The starting design is an 88-residue helical minibinder, modelled against the proteinase inhibitor I36 SMPI from Streptomycetaceae.

Target: MNRKRRRFVCALALTTSLLTAVAAPGASADTAAASACAPGQVCFWPSPGFAGAPMASFELADSNVEQCVSLPEGVDALSFANRMDRYVTMYQSRECATEGDFSTYPGEGVYVPDVPYTVRAFEIWEKP

Starting design: QKKSKKNFDIFALVKQAIRKGKKFKFTPEELAEGIEKLVDELGVEEAIRILSYLKTSLIKYANKGGAAKEAEEVLEEVDKALEELEKQ

Predicted structure:
Amino acid sequence: MNRKRRRFVCALALTTSLLTAVAAPGASADTAAASACAPGQVCFWPSPGFAGAPMASFELADSNVEQCVSLPEGVDALSFANRMDRYVTMYQSRECATEGDFSTYPGEGVYVPDVPYTVRAFEIWEKP
Amino acid sequence: QKKSKKNFDIFALVKQAIRKGKKFKFTPEELAEGIEKLVDELGVEEAIRILSYLKTSLIKYANKGGAAKEAEEVLEEVDKALEELEKQ
């Protein structure tokens, strides 16, 4: 029985890779992220794959829209979800400097399980 | 770390320059390349949404008078790109 637990864990991981058809909009593979990151939020995790609870979560507010928002000191995100209905730019720089890496992501359920660079700040853009 | 998106996220470069009241950090040729990369990375439908948003932002910026000439030049290229993409 104990020798089969290794295959049991691997088999579960393998089958869920089909559920990573995260090609589906907000698919069941992203259900854990969706449970931890509510609609209207942008959420950040310290590990890839949305492991555990988000380290930081933000809702749209006058105090954060169209402004550089630094993640708290010591918070470096390796996965994130944008569940706002806004474009959000994700920055490597805590100062939102364009000398570092940055990219803009559409809203309404963009899930990035493996960031192309460590995210340390973001900027929410208003609707036109 | 991949830098392709960092180099030509035209949306963020335009929006940041507008917010800071600074000149745009790209040449006309870099703008055209950045728009092409938007289409390649996000697809035509999303590129149209982003460019339409930039158009609205650029119109507001031009009306403030600061860098109105620069904003109008970028706006012309954005309008051209939108017309081309909407034919697709």

The binder's first helix and the loop before it lie across the target's strands, around Thr89, Tyr91, Phe102 and Thr104, and reach Trp125 and the acidic Glu66 and Glu123. Its third helix covers the target's Tyr87 and the tail ending at Pro128. Throughout, residues numbered 66 or higher are the target's, and lower numbers are the binder's.

All structures and effects come from computation, not from experiment. Each variant is built on and compared with the reference, the best design so far.

## Variant 1

Problem: Ala12 in helix 1 sits against the target's Thr89 and Phe102, and Ile50 in helix 3 against Tyr87. Does Ala12Ser + Ile50Tyr make the binder stickier?

Solution: No, it is predicted to be far less sticky, with no reliable pose. The bulky tyrosine may crowd Tyr87, but either mutation could be responsible.

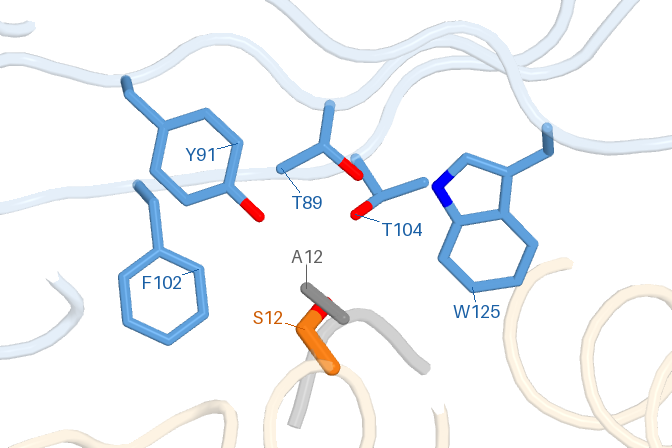
Ala12Ser near Thr89 and Phe102, with the old side chain gray, the new one orange and target residues blue. Throughout, dashed lines are the polar contacts of just the one model drawn; the text goes by what most predictions agree on, which may be fewer bonds.

## Variant 2

Problem: The loop residue Asp9 touches the target's Phe102 and Ser103 and hydrogen-bonds to Thr104's side chain and backbone. Ile50 meets Tyr87. How does Asp9Tyr + Ile50Leu change affinity?

Solution: It is predicted to lower it sharply. Tyr9 touches only Phe102, while Leu50 reaches Tyr87 and Pro128. The binder shifts, and Phe8 displaces Phe11 from Tyr87 and Thr104. Losing the aspartate's hydrogen bonds may unseat the loop.

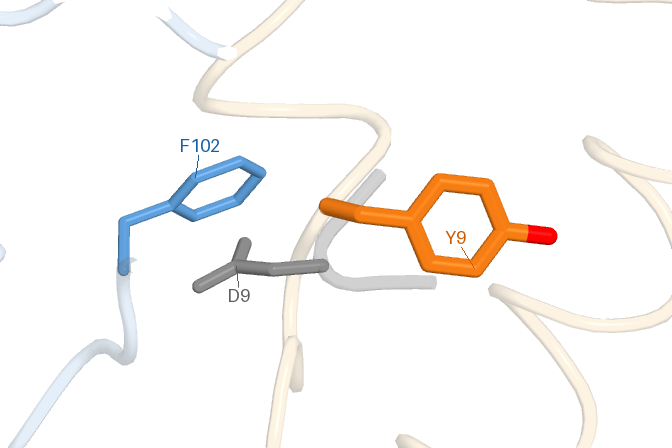
Asp9Tyr beside Phe102, with the old binder overlaid on the new pose.

## Variant 3

Problem: In the opening loop, Lys5 has no lasting contact and Lys6 leans on the target's Asp101. Does Lys5Val + Lys6Met cost us any binding?

Solution: Yes, a large loss is predicted, and placement becomes uncertain. Two positive charges vanish near an acidic loop, which may matter more than the sparse contacts suggest.

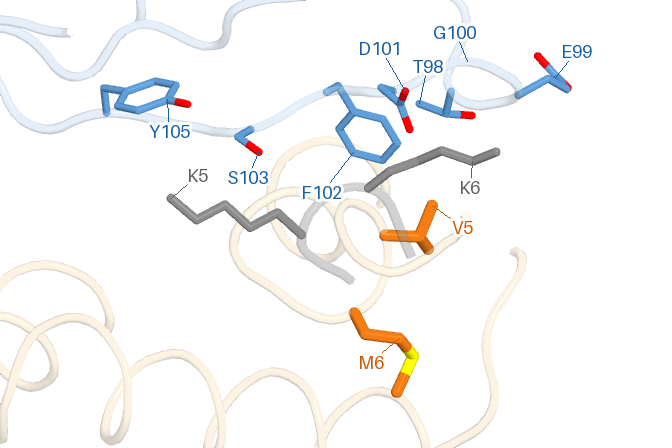
Lys5Val + Lys6Met overlaid on the earlier pose, near Glu99, Asp101 and Phe102.

## Variant 4

Problem: Glu46 in helix 3 hydrogen-bonds to the target's Tyr87 and rests on Pro106. Is Glu46Tyr a poorer binder than the reference?

Solution: Yes, far poorer by prediction. Tyr46 only grazes Pro106, and the bond to Tyr87 is gone. This lone mutation suggests that a ring cannot replace the carboxylate as partner to Tyr87's hydroxyl.

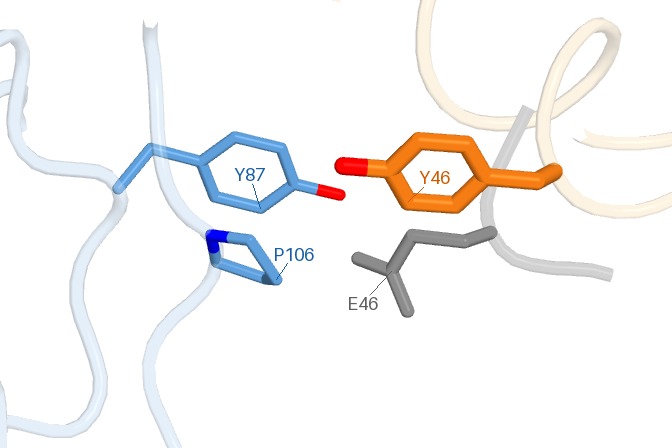
Glu46Tyr with Tyr87 and Pro106.

## Variant 5

Problem: Lys6 contacts the target's Asp101, and Asp9 bonds to Thr104. Is Lys6Arg + Asp9Ile worse at binding than the reference?

Solution: Yes, it is computed to be much worse and finds no dependable pose. Arginine preserves the charge, whereas isoleucine's side chain cannot hydrogen-bond, so position 9 is the likelier cause.

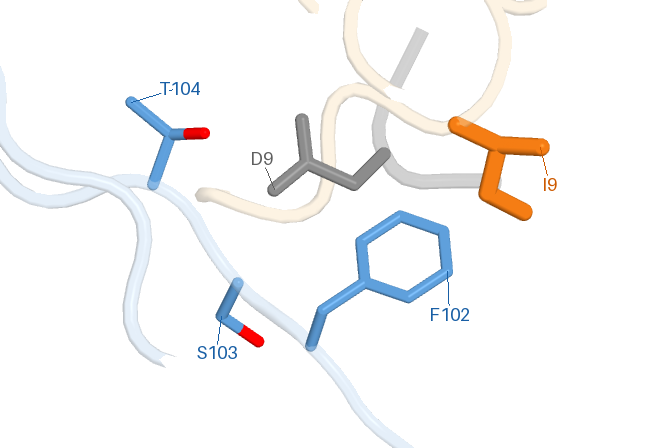
Asp9Ile beside Phe102, Ser103 and Thr104.

## Variant 6

Problem: Lys6 lies by the target's Asp101, and Phe11 in helix 1 nestles among Tyr87, Thr104 and Trp125. True or false: Lys6Asn + Phe11Arg would cost some binding.

Solution: True, much of it is predicted to go, with no clear pose left. Arginine brings charge to a largely aromatic patch, probably a poor match, though the lost lysine may contribute.

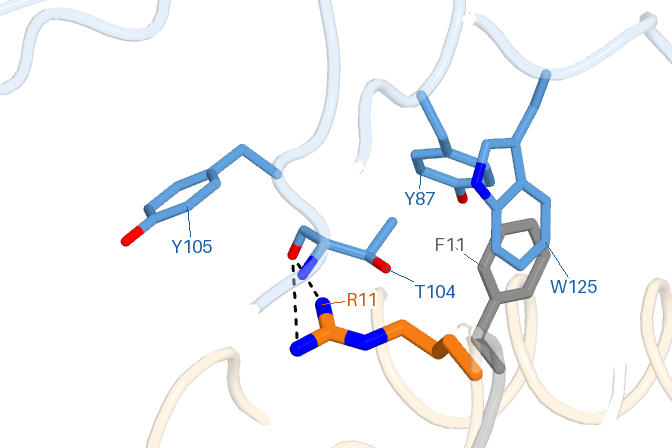
Phe11Arg among Tyr87, Thr104 and Trp125.

## Variant 7

Problem: Tyr53 in helix 3 spans the target's Tyr87, Glu126, Lys127 and Pro128, and hydrogen-bonds to the Glu126 backbone. Does Tyr53Ile make the binder stickier?

Solution: No, far less sticky in the model, which cannot place it with confidence. A short, branched side chain probably cannot bridge Tyr87 and the tail as a flat ring does.

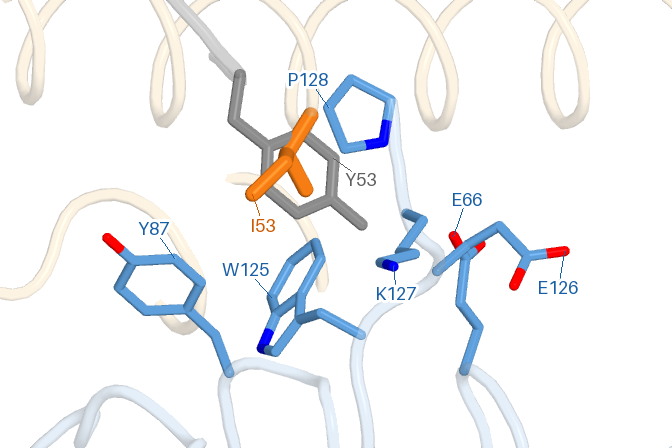
Tyr53Ile with Tyr87 and Glu126 to Pro128.

## Variant 8

Problem: In helix 1, Lys15 forms a salt bridge with the target's Glu66 and lies on Trp125. Gln16 hydrogen-bonds to Tyr91 and the Cys96 backbone. How does Lys15Met + Gln16Lys change affinity?

Solution: It is predicted to raise it, and this becomes the reference. Met15 gives up the salt bridge but stays on Trp125. Lys16 keeps the Tyr91 bond, touches Thr98 and Trp125, and pairs with Glu123. Together they plausibly put a nonpolar chain on the tryptophan and move the charge to a better site.

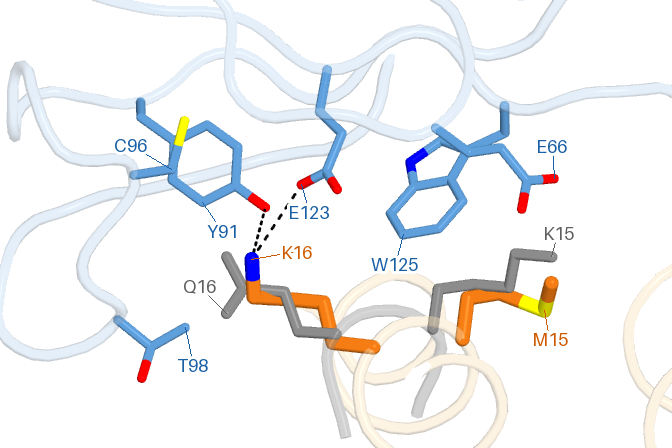
Lys15Met + Gln16Lys with Glu66, Tyr91, Glu123 and Trp125.

## Variant 9

Problem: Asp9 holds the target's Thr104, Arg19 in helix 1 bonds to the Glu66 backbone and pairs with Glu123, and Tyr53 covers Tyr87 and the tail. Does Asp9Trp + Arg19His + Tyr53Glu cost us any binding?

Solution: Yes, the predicted loss is heavy, and no trustworthy pose emerges. Hydrogen bonds, a dependable positive charge and a ring are removed together, so their effects cannot be separated.

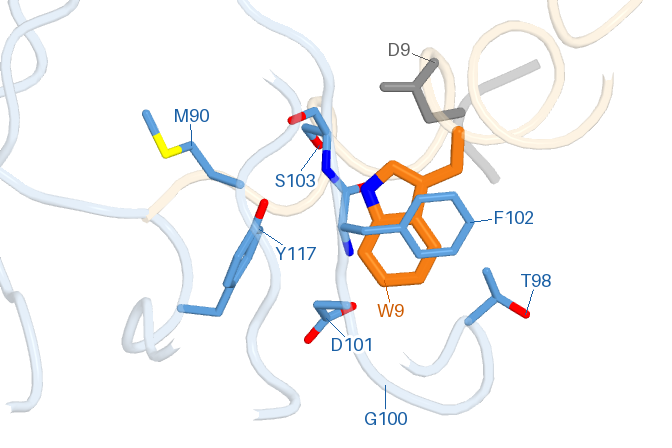
Asp9Trp overlaid on the earlier pose, near Asp101, Phe102 and Ser103.

## Variant 10

Problem: Asp9 bonds to the target's Thr104, and Ala12 sits against Phe102. Is Asp9Glu + Ala12Met a poorer binder than the reference?

Solution: Yes, it is expected to be much poorer, and its pose is unresolved. Glutamate keeps the charge but may overreach Thr104, while methionine may be too long for alanine's space.

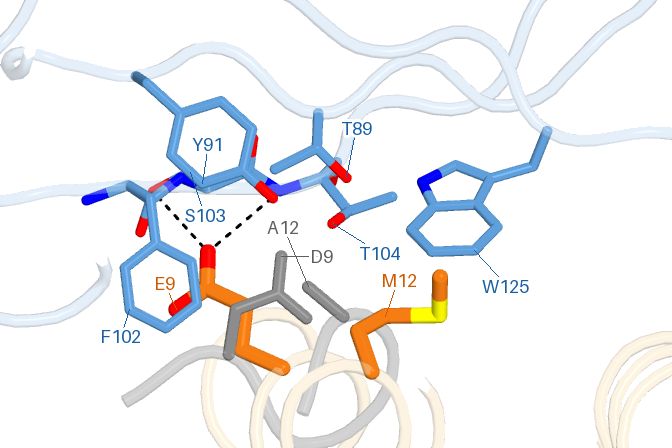
Asp9Glu + Ala12Met near Thr89, Phe102 and Thr104.

## Variant 11

Problem: Phe11 meets the target's Tyr87, Thr104 and Trp125, Ala12 meets Phe102, and Lys16 bonds to Tyr91 and Glu123. Is Phe11Met + Ala12Ser + Lys16Ile worse at binding than the reference?

Solution: Yes, far worse by prediction, and the binder shifts. Ser12 gains hydrogen bonds to Thr104, but Met11 loses Trp125, and Ile16 merely rests on Tyr91 and Trp125. The new bonds apparently cannot repay the lost ring and salt bridge.

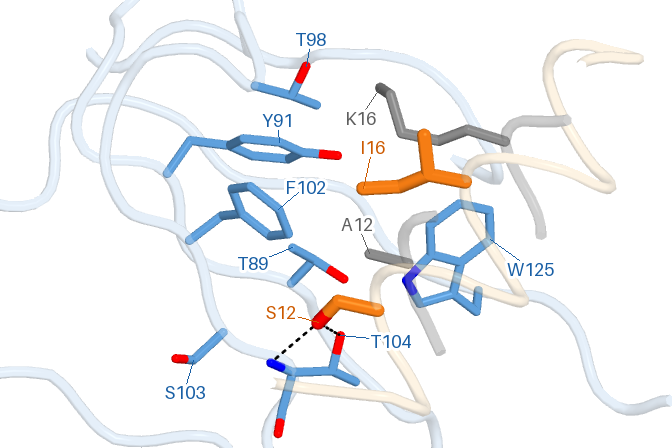
Lys16Ile and Ala12Ser with Tyr91, Phe102, Thr104 and Trp125.

## Variant 12

Problem: Glu46 hydrogen-bonds to the target's Tyr87, and Tyr53 lies between that residue and the tail. True or false: Glu46Ala + Tyr53Leu would cost some binding.

Solution: True, a large predicted loss, without a settled pose. Replacing either residue alone was already damaging, and removing both probably leaves helix 3 little hold around Tyr87.

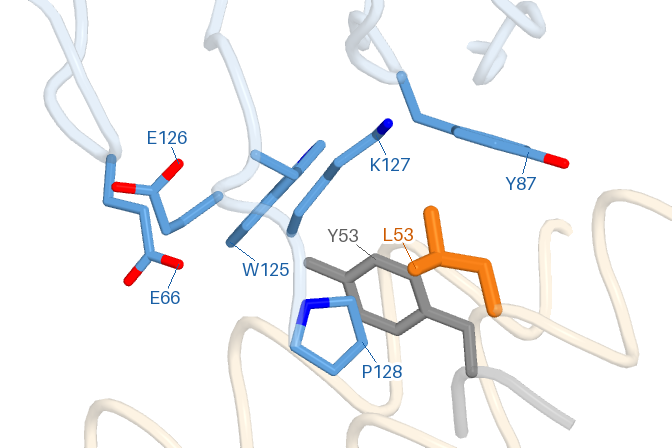
Tyr53Leu with Tyr87 and Glu126 to Pro128.

## Variant 13

Problem: Asp9 bonds to the target's Thr104. In helix 1, Leu13 lies on Thr98 and Phe102, and Met15 on Trp125. Does Asp9Gln + Leu13Gln + Met15Tyr make the binder stickier?

Solution: No, it is predicted to be far less sticky, and its position is uncertain. Losing Asp9 again is a plausible cause, as is making Phe102's leucine partner polar. The tyrosine's role is unknown.

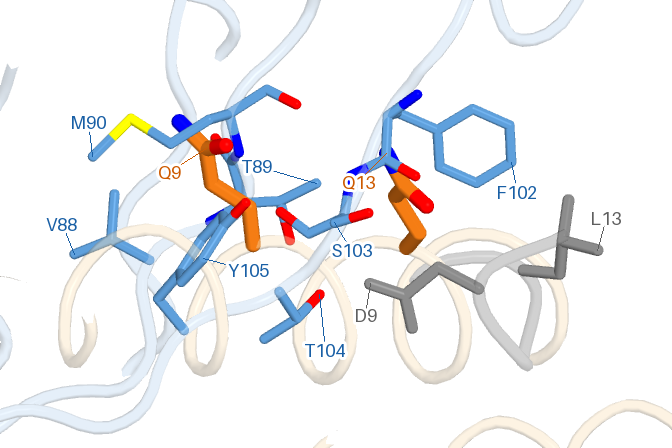
Asp9Gln and Leu13Gln overlaid on the earlier pose, near Phe102 and Thr104.

## Variant 14

Problem: Ile50 touches only the target's Tyr87. How does Ile50Met change affinity?

Solution: It is predicted to raise it, giving a new reference. Met50 stays against Tyr87, hydrogen-bonds to it through the binder's backbone, and also reaches Thr104. A longer, unbranched, flexible chain seems to fill this space better.

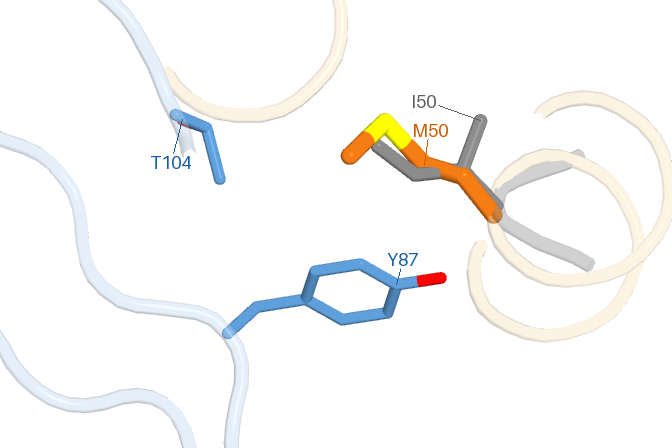
Ile50Met with Tyr87 and Thr104.

## Variant 15

Problem: In the reference, Lys60 in helix 3 hydrogen-bonds to the backbone of the target's last residue, Pro128. Does Lys60Arg cost us any binding?

Solution: No, predicted binding holds about level, and the reference stays. Arg60 only brushes Pro128, suggesting that this peripheral hydrogen bond contributes little.

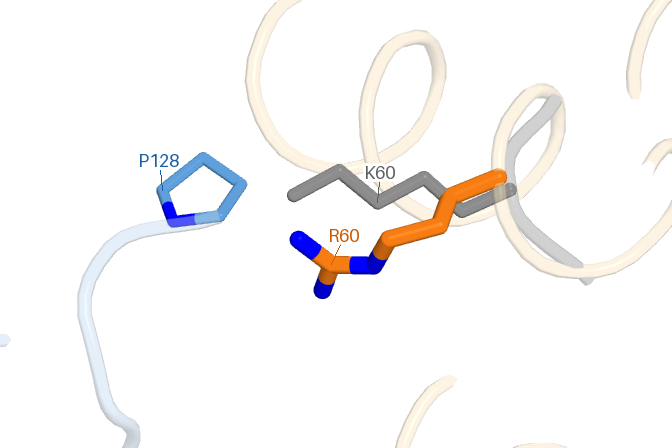
Lys60Arg beside Pro128.

## Variant 16

Problem: Arg19 engages the target's Glu66, Glu123 and Trp125, while Leu38 in helix 2 has no regular contact. Is Arg19Lys + Leu38Arg a poorer binder than the reference?

Solution: No, it is predicted to be equivalent and is not carried forward. Lys19 keeps the Glu66 backbone bond and the Glu123 salt bridge but leaves Trp125. Arg38 hydrogen-bonds to Ser103 and the Thr104 backbone. Gains and losses may cancel.

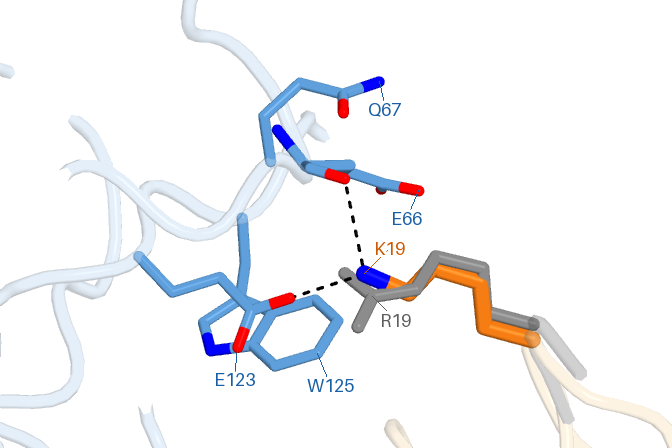
Arg19Lys with Glu66, Gln67, Glu123 and Trp125.

## Variant 17

Problem: The loop residue Phe8 grazes the target's Phe102, Arg19 engages Glu66, Glu123 and Trp125, and Glu41 in helix 2 makes no stable contact. Is Phe8Leu + Arg19Lys + Glu41Lys worse at binding than the reference?

Solution: No, it is predicted to be better and becomes the reference. Leu8 has no lasting contact, and Lys19 still holds Glu66 and Glu123. Lys41 hydrogen-bonds to the Thr104 backbone, and Asn7 now bonds to the Phe102 backbone. Swapping an acid for a base may suit this acidic target surface, but no mutation is tested alone.

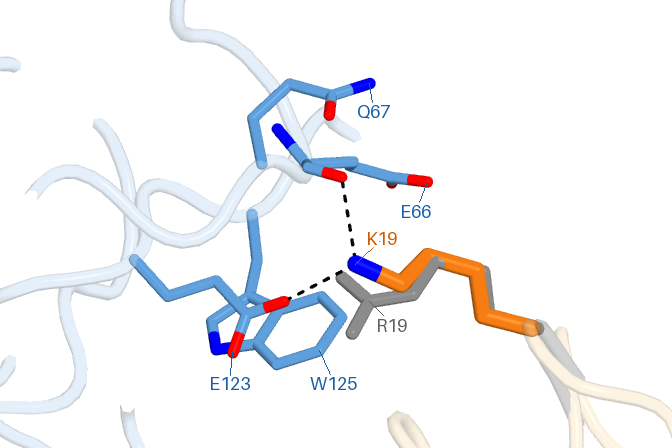
Arg19Lys with Glu66, Gln67, Glu123 and Trp125.

## Variant 18

Problem: Ala12 touches the target's Phe102, and Tyr53 covers Tyr87 and the tail while bonding to the Glu126 backbone. True or false: Ala12Thr + Tyr53Phe would cost some binding.

Solution: False, predicted binding is about unchanged, and the reference stays. Thr12 hydrogen-bonds to Thr89 and Thr104 and adds contact with Tyr91. Phe53 loses the hydrogen bond but still spans Tyr87 and the tail. The ring probably matters more than its hydroxyl, although Thr12 could be masking a loss.

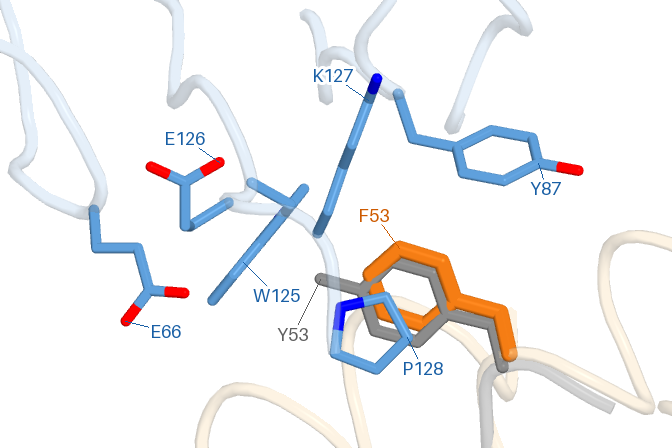
Tyr53Phe with Tyr87 and Glu126 to Pro128.

## Variant 19

Problem: Phe11 sits among the target's Tyr87, Thr104 and Trp125, and the loop residue Lys25 lightly touches Thr98 and Glu99. Does Phe11Ile + Lys25Gln make the binder stickier?

Solution: No, it is computed to be far less sticky. Ile11 reaches only Thr104, Gln25 has no regular contact, and Leu13, Lys16 and Tyr53 each lose a contact. The missing ring is the likelier cause, though the lost charge near Glu99 may add to it.

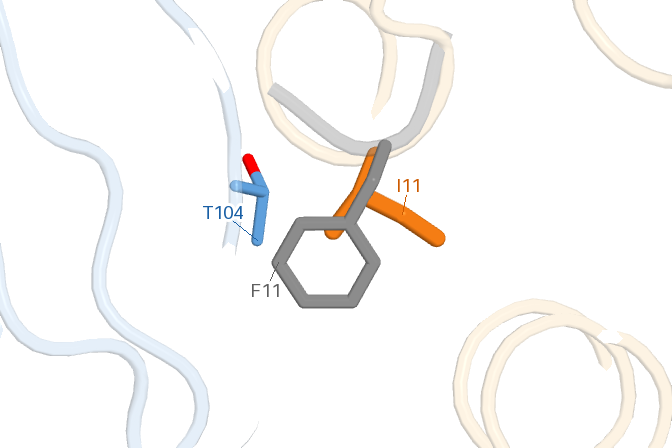
Phe11Ile beside Thr104, with the old binder overlaid on the new pose.

## What this target wants

The best design is variant 17, which carries Phe8Leu + Lys15Met + Gln16Lys + Arg19Lys + Glu41Lys + Ile50Met. It is predicted to bind far better than the start, with a confidently modelled interface.

Final design: QKKSKKNLDIFALVMKAIKKGKKFKFTPEELAEGIEKLVDKLGVEEAIRMLSYLKTSLIKYANKGGAAKEAEEVLEEVDKALEELEKQ

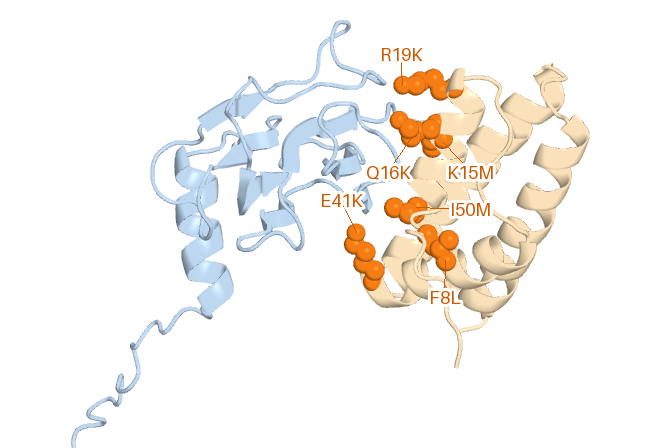
The final complex, with the target pale blue, the binder pale orange and side chains that differ from the start as orange spheres.

The predictions favor aromatic rings at binder positions 11 and 53: phenylalanine among the target's Tyr87, Thr104 and Trp125, and tyrosine or phenylalanine between Tyr87 and the tail. Around them, they favor nonpolar chains, with Leu13 on Phe102, Met15 on Trp125 and Met50 on Tyr87 and Thr104. Position 12 accommodates alanine or threonine.

Among polar contacts, they favor Asp9 bonded to Thr104 and Glu46 bonded to Tyr87. Every variant replacing Asp9 fares far worse, although each also carries other mutations. Positive charge suits the acidic patch at Glu66 and Glu123, with lysine at 16 and lysine or arginine at 19. Lys41 offers another bond to the Thr104 backbone.

The predictions argue against removing either ring, replacing either acid, or stripping positive charge from the opening loop. Extra hydrogen bonds alone do not guarantee a predicted gain.